Side-chain swaps in a minibinder against a DUF3144 protein

The surface this binder covers is mostly helical, with exposed aromatic and aliphatic side chains bordered by acidic and other polar groups. It belongs to a DUF3144 domain-containing protein from Betaproteobacteria, shown here as what may be a single domain. The binder, 81 residues long, lays two helices across it. Nothing here has been made or assayed, so all structures and binding effects are predictions.

Target sequence: MTTERSSNISQDDQVFFDLVTRFINEANKMNDEKHHRSRVSAALLFAAARYNAFTWMHRGDDNNPGQTADEAEKFFAAHYRSMFLENVEFLKARAD

Starting binder: HSSSLSGLSDEEELKLFNEMMEEHAGIMKNRESSIEEFEKELKELPDDEEHKKKKRNLRIMIRVMKRMRKRARELLGFLGN

Folding the sequences together gives this model.
Amino acid sequence: MTTERSSNISQDDQVFFDLVTRFINEANKMNDEKHHRSRVSAALLFAAARYNAFTWMHRGDDNNPGQTADEAEKFFAAHYRSMFLENVEFLKARAD
Amino acid sequence: HSSSLSGLSDEEELKLFNEMMEEHAGIMKNRESSIEEFEKELKELPDDEEHKKKKRNLRIMIRVMKRMRKRARELLGFLGN
Repeated sequence: MTTERSSNISQDDQVFFDLVTRFINEANKMNDEKHHRSRVSAALLFAAARYNAFTWMHRGDDNNPGQTADEAEKFFAAHYRSMFLENVEFLKARAD
Repeated sequence: HSSSLSGLSDEEELKLFNEMMEEHAGIMKNRESSIEEFEKELKELPDDEEHKKKKRNLRIMIRVMKRMRKRARELLGFLGN
């Protein structure tokens, strides 16, 4: 069984991506309020870093005990890099 | 260079951008059904030169959606306890 095909977590995936959609919708509302999309994009990145740092700092004693801020930063940076590049690849393929 | 070559005002361009973002978010939200739909389309398209590019693009989109599912699970596991 491949780890890519856990069908039993599809419901959790749907909840997660619903949240992603809601964040994007809020960013779109800011565009409507005369903020240029580049400003909104930058603000979103700052907000994500702050929220994720707070979430990581309050993660609970059982979750990644002893992990440093540098280790957490590397995890987030690597995932952001991958997701950004994959979205570019997806959007190019869809527009092609 | 902002151009009115497309015939769009600034307001129309903003609306189009927001619609594009909502569409892409919707595809990611319904990823499992989108993956199955794309895989079905890929299987049904002929293996010839006319469809080679479209099949390649479908394979890319399927691969990315599966990777994004894996990354979402990794993020939740990292933060979700």

Each variant is built on the running best, initially the starting binder, and compared with it. All swaps are in the binder.

1. The first variant has proline in place of Glu22, valine in place of Met61 and isoleucine in place of Leu79; predicted binding is greatly diminished. Before the swaps, Met61 lies against the target's Phe90, Ala93 and Arg94, Leu79 meets its Thr55 and Phe76, and Glu22 only grazes its surface. The variant cannot be placed reliably, so there are no new contacts to read. Proline within the first helix is a plausible culprit because it lacks a backbone amide hydrogen, though the two β-branched replacements may contribute. The starting binder stays.

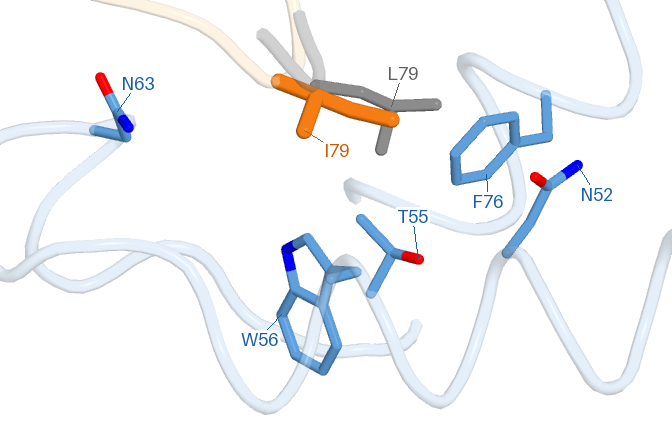
Isoleucine in place of Leu79 near target Thr55, Trp56 and Phe76, with the old side chain gray, the new one orange and target residues blue. Here and below, any dashes link polar atoms that lie close in one sampled model; only those that persist from model to model count as bonds in the text.

2. With phenylalanine in place of Leu14 and histidine in place of Ile60, the computed effect on binding is strongly unfavorable. Position 14, in the first helix, leaves the target's Asn31 for Asp32, Glu33 and His36, a polar setting for a phenyl ring. His60, in the second helix, hydrogen-bonds to the target's Glu89 but gives up isoleucine's contact with Ala93. The neighboring salt bridge from binder Lys53 to target Asp96 also disappears. New salt bridges elsewhere apparently do not compensate, and neither swap is kept.

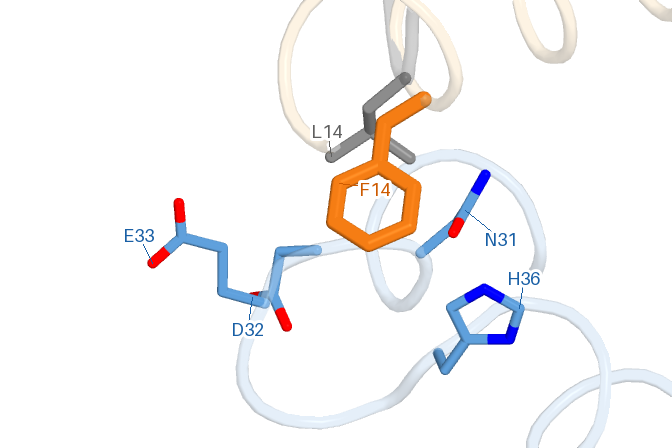
Phenylalanine in place of Leu14, with target Asn31, Asp32, Glu33 and His36.

3. Leucine in place of Glu32, with tyrosine in place of Phe78, looks binding-neutral in the model. Leu32 removes a negative charge near the target's Asp13 but finds no lasting partner. Tyr78 keeps the target's Phe75 and Phe76 and hydrogen-bonds to Gln67 and, through its backbone, Asn64, while losing Trp56 and Ala72. Polar gains may offset lost hydrophobic contact. The running best is unchanged.

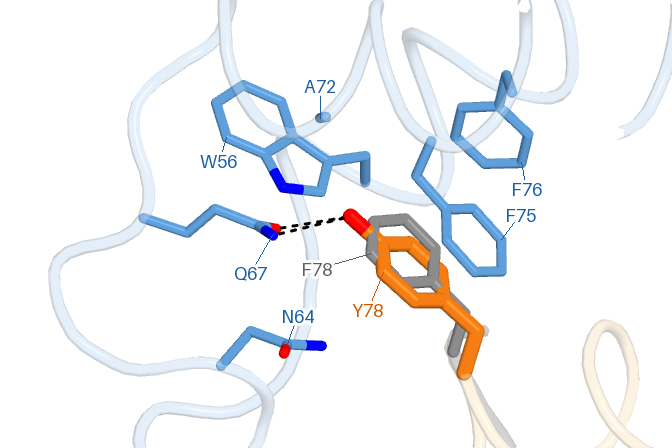
Tyrosine in place of Phe78, among target Trp56, Asn64, Gln67, Ala72, Phe75 and Phe76.

4. Tyrosine in place of Glu22, leucine in place of Met61 and aspartate in place of Asn81 make predicted binding weaker. Tyr22 settles against the target's Asn25, Leu61 retains methionine's partners, and the terminal residue loses a faint contact with target Asn63. These changes explain little. More suggestive are the losses elsewhere, between binder Lys53 and target Asp96 and between binder Arg71 and target Glu86. The swaps are dropped.

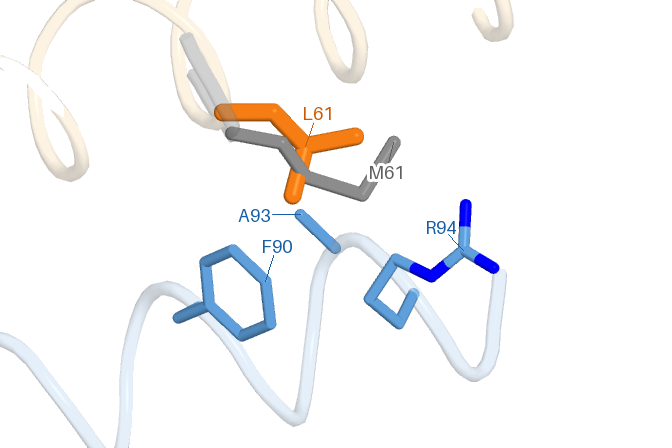
Leucine in place of Met61, beside target Phe90, Ala93 and Arg94.

5. This variant carries asparagine in place of Glu22 and arginine in place of Lys29; modelled binding is enhanced. Asn22 turns a glancing contact into a hydrogen bond with the target's Asn28. Arg29 preserves the salt bridge to target Asp18 and also reaches Thr21, which loses its hydrogen bond to binder Ala25. Binder Glu13 gains a salt bridge to target Arg37. Both new side chains seem suited to this polar stretch, although their contributions cannot be separated. The variant becomes the running best.

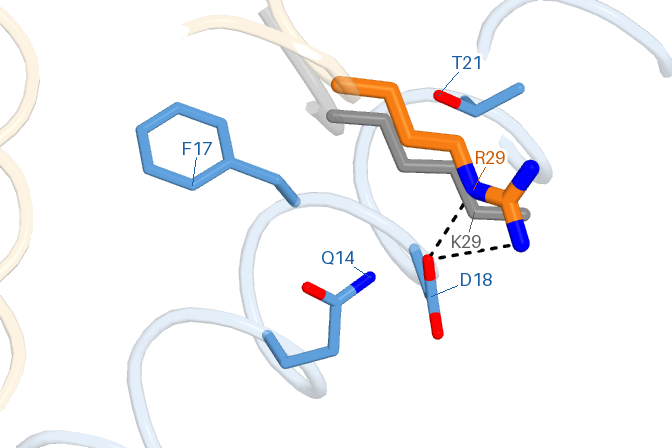
Arginine in place of Lys29, with target Gln14, Phe17, Asp18 and Thr21.

6. For isoleucine in place of Leu14, methionine in place of Val64 and lysine in place of Arg67, the predicted effect on binding is favorable. Ile14 keeps the target's Asn31 and releases Asp32. Met64 covers the same target residues as valine, Glu86, Glu89 and Phe90, and Lys67 stays beside Glu86. Methionine is longer and fits a helix better than valine, which may help, but the contacts single out no cause. Elsewhere, binder Met28 moves from the target's Phe90 to its Phe17. All three swaps join the running best.

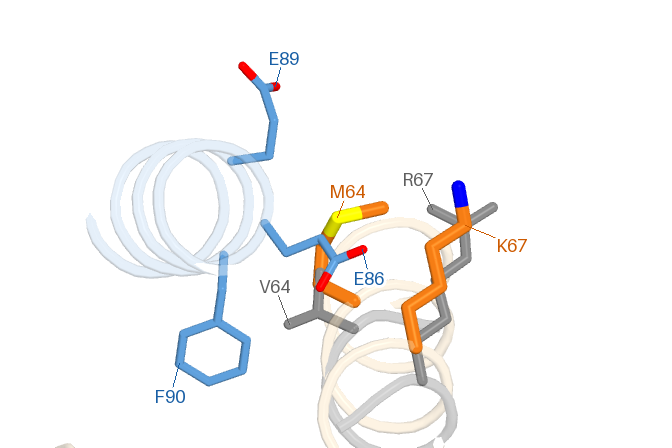
Methionine in place of Val64 and lysine in place of Arg67, facing target Glu86, Glu89 and Phe90.

7. Isoleucine in place of Met28, with proline in place of Arg31, seems to hurt computed binding. Met28 rests on the target's Phe17, whereas the shorter isoleucine only brushes it and Val20. Arg31 hydrogen-bonds to the target's Gln14 and Ser10 backbone and leans on Asp13 and Phe17; proline retains only the Phe17 contact. Losing those bonds, and perhaps distorting the helix, could account for the decline. Neither swap carries forward.

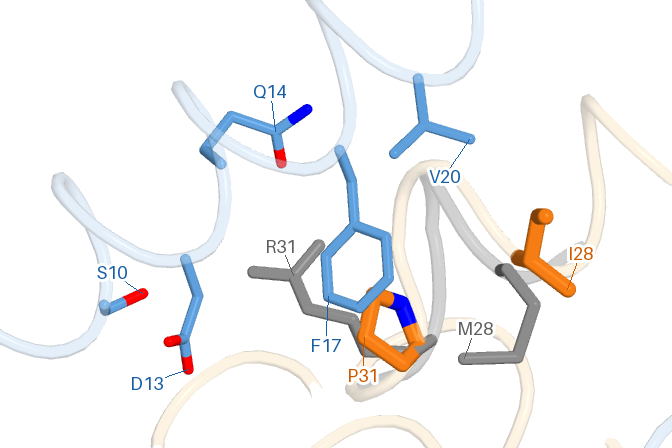
Proline in place of Arg31 and isoleucine in place of Met28, with target Ser10, Asp13, Gln14, Phe17 and Val20.

8. Tryptophan in place of His24 and asparagine in place of Arg69 are expected to make binding weaker. His24 touches the target's Phe90 and Leu91 and hydrogen-bonds to Asn87. Tryptophan keeps the hydrophobic partners and adds Arg94, but forfeits the bond. Position 69 has only marginal target contact either way. The larger ring may fit poorly, or the second helix may miss its arginine. The running best stands.

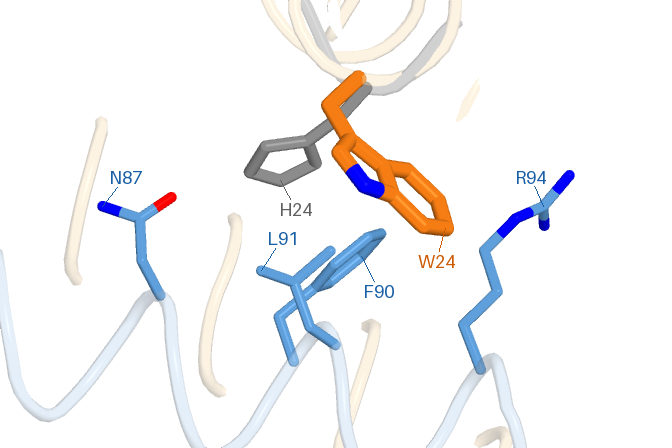
Tryptophan in place of His24, near target Asn87, Phe90, Leu91 and Arg94.

9. Next come phenylalanine in place of Leu5 and phenylalanine in place of Leu79; predicted binding is enhanced. Leu5, in the N-terminal loop, has no consistent partner, but Phe5 lies against the target's Arg37, where a ring could favorably meet the positive charge. Phe79 keeps the target's Thr55 and Phe76 and probably fills that space more fully. Nearby, binder Leu75 gains contact with target Phe75. Either ring could be responsible, and both enter the running best.

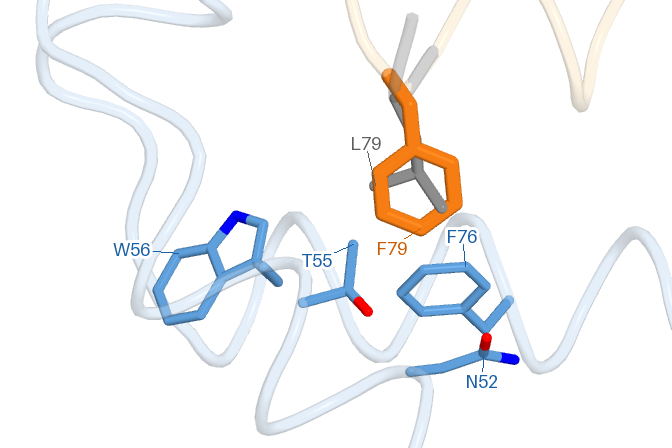
Phenylalanine in place of Leu79, with target Asn52, Thr55, Trp56 and Phe76.

10. With asparagine in place of His24 and isoleucine in place of Met28, the modelled effect on binding is unfavorable. Asn24 keeps the target's Leu91 but loses Phe90 and the hydrogen bond to Asn87. Ile28 still touches target Phe17. Around the target's Phe90, binder Phe38 drops away while Met68 moves in, so the hydrophobic center may be fitting differently. The pair is discarded.

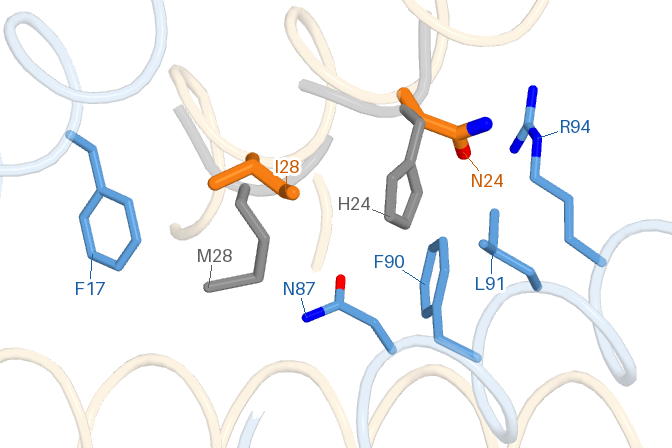
Asparagine in place of His24 and isoleucine in place of Met28, with target Phe17, Asn87, Phe90, Leu91 and Arg94.

11. Isoleucine in place of Met28, now with phenylalanine in place of Met68, appears to hurt predicted binding. Ile28 again meets the target's Phe17, and Phe68 adds Phe90 to methionine's partners, Glu86 and Asn87. However, binder Arg71, one turn along the second helix, loses the target's His79 and Ser82. A rigid ring may gain its own contact at a neighbor's expense. The running best keeps both methionines.

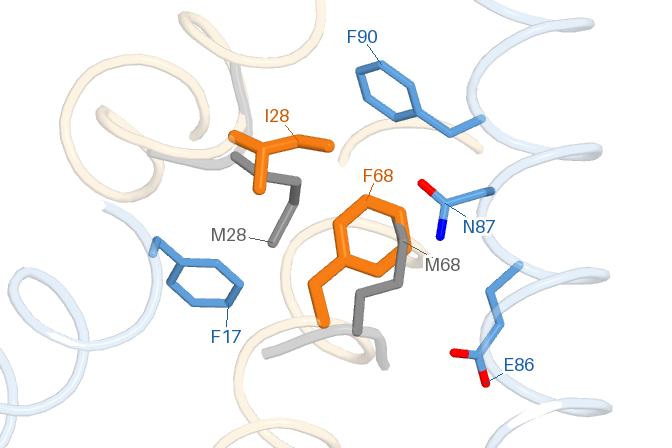
Phenylalanine in place of Met68 and isoleucine in place of Met28, with target Phe17, Glu86, Asn87 and Phe90.

12. Serine in place of His1 and asparagine in place of His24 make computed binding essentially no different. Position 1 stays free of lasting target contact. Asn24 again gives up the target's Asn87 and Phe90 while keeping Leu91, but this time hydrogen-bonds to Arg94. Asparagine thus looks tolerable here, which points toward Ile28 as the likelier liability in variant 10. The running best is retained.

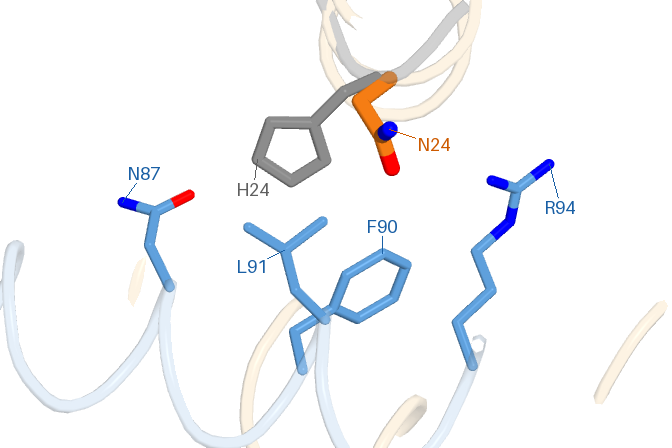
Asparagine in place of His24, beside target Asn87, Phe90, Leu91 and Arg94.

13. This variant has phenylalanine in place of Met21, glutamine in place of Met64 and phenylalanine in place of Met65; expected binding is sharply diminished. Each position keeps its target partners: Ile24 for 21, Glu86, Glu89 and Phe90 for 64, and Phe90 for 65. The contacts therefore say little about so large a drop. Glutamine brings a polar amide against the target's Phe90, and the new rings may crowd the interface, consistent with binder Ile27 losing Phe90. None is adopted.

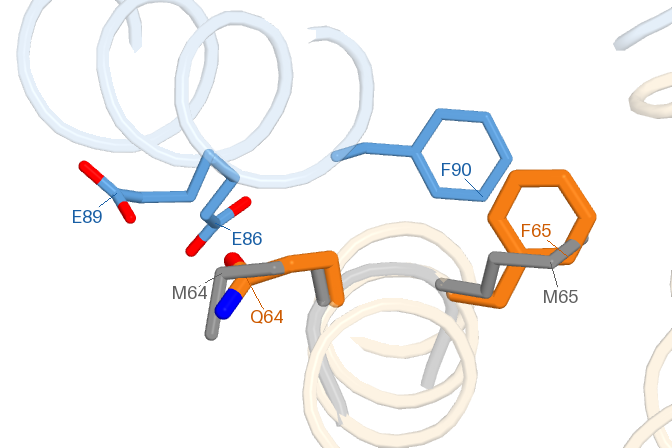
Glutamine in place of Met64 and phenylalanine in place of Met65, facing target Glu86, Glu89 and Phe90.

14. For serine in place of His1, isoleucine in place of Met61 and phenylalanine in place of Met68, the predicted effect on binding is unfavorable. Ser1 remains unengaged, and Ile61 keeps the target's Phe90, Ala93 and Arg94. Phe68 adds target Phe17 and Phe90, yet binder His24 loses its bond to Asn87 and binder Ile27 loses Phe90. As in variant 11, the ring may disturb its surroundings, although Ile61 could share the blame. The running best holds.

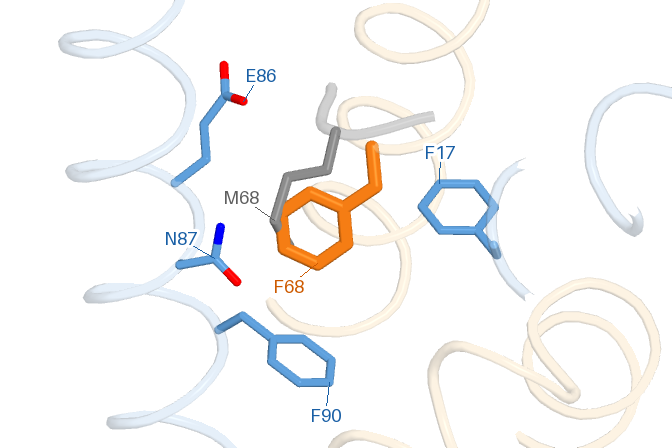
Phenylalanine in place of Met68, among target Phe17, Glu86, Asn87 and Phe90.

15. Arginine in place of Met65, with asparagine in place of Gly80, seems to hurt modelled binding severely. Met65 lies against the target's Phe90, while arginine finds no stable target partner. Asn80, in the C-terminal loop, skims target Asn63 just as glycine does. Binder Arg29 and Arg31 also lose their hydrogen bonds to target Gln14. A charge at a hydrophobic position is the likelier cause, though removing glycine may also constrain the tail. Both swaps are left behind.

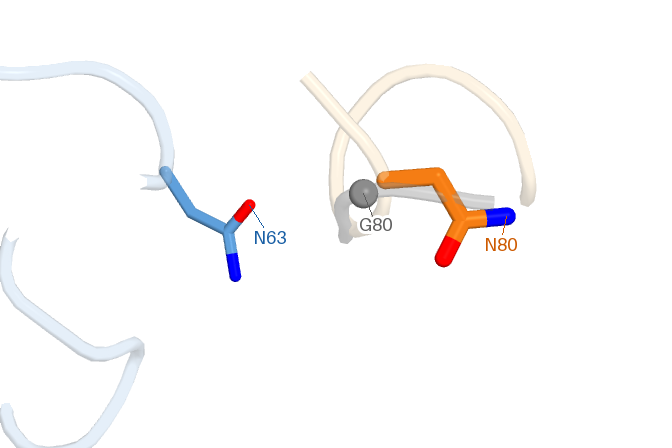
Asparagine in place of Gly80, near target Asn63.

16. Leucine in place of Phe17, leucine in place of Ile60 and asparagine in place of Phe78 make predicted binding far weaker. Beforehand, binder Phe17 touches target Arg37, Ile60 touches target Ala93, and Phe78 nestles among the target's Trp56, Gln67, Ala72, Phe75 and Phe76. Afterward, no dependable bound arrangement emerges. A small amide is presumably a poor substitute in that aromatic pocket, but the leucine swaps cannot be cleared. The variant is set aside.

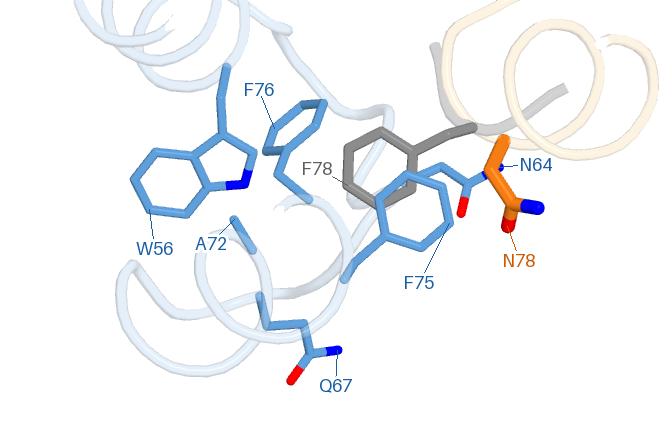
Asparagine in place of Phe78, with target Trp56, Asn64, Gln67, Ala72, Phe75 and Phe76.

The best design overall is variant 9, which accumulates Phe5, Ile14, Asn22, Arg29, Met64, Lys67 and Phe79. It is predicted to bind far better than the starting binder, and its interface is modelled with confidence.

Final binder: HSSSFSGLSDEEEIKLFNEMMNEHAGIMRNRESSIEEFEKELKELPDDEEHKKKKRNLRIMIRMMKKMRKRARELLGFFGN

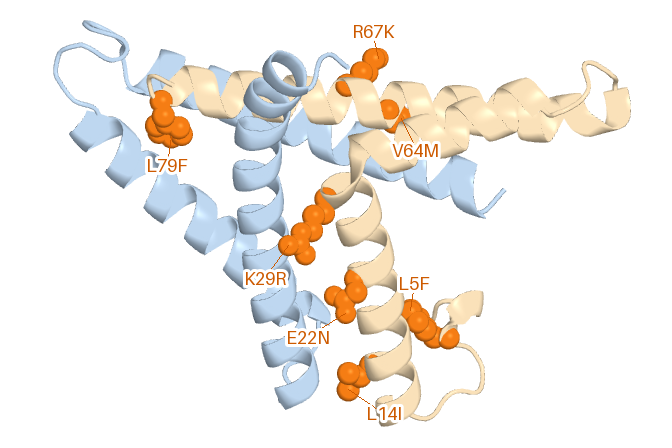
The final complex, with the target pale blue, the binder pale orange and side chains that differ from the start as orange spheres.

The predictions favor flexible hydrophobic side chains across the center of this site: binder methionines 61, 64 and 65 around the target's Phe90, Met68 beside its Glu86 and Asn87, Met28 on its Phe17 and Met21 on its Ile24. They favor aromatic rings at binder 78 and 79, against the target's Phe76 and its neighbors, and at 5 and 17, against its Arg37. Tyrosine appears acceptable at 78.

Around the rim, the favored design answers the target's acids with basic residues: Arg29 for Asp18, Arg73 for Asp13, Arg71 for Glu86, and Lys53 and Arg56 for Asp96. Binder Glu13 and Glu23 pair with target Arg37 and Arg94. Asn18, Asn22 and Arg31 supply hydrogen bonds from the first helix, as does a modestly sized histidine or asparagine at 24.

Since every variant combines swaps, the cautions are inferences. The predictions argue against proline in the first helix, branched or aromatic replacements for the central methionines, bulky rings at 14 or 24, and polar or charged side chains at 60, 64 and 65, or a small polar one at 78.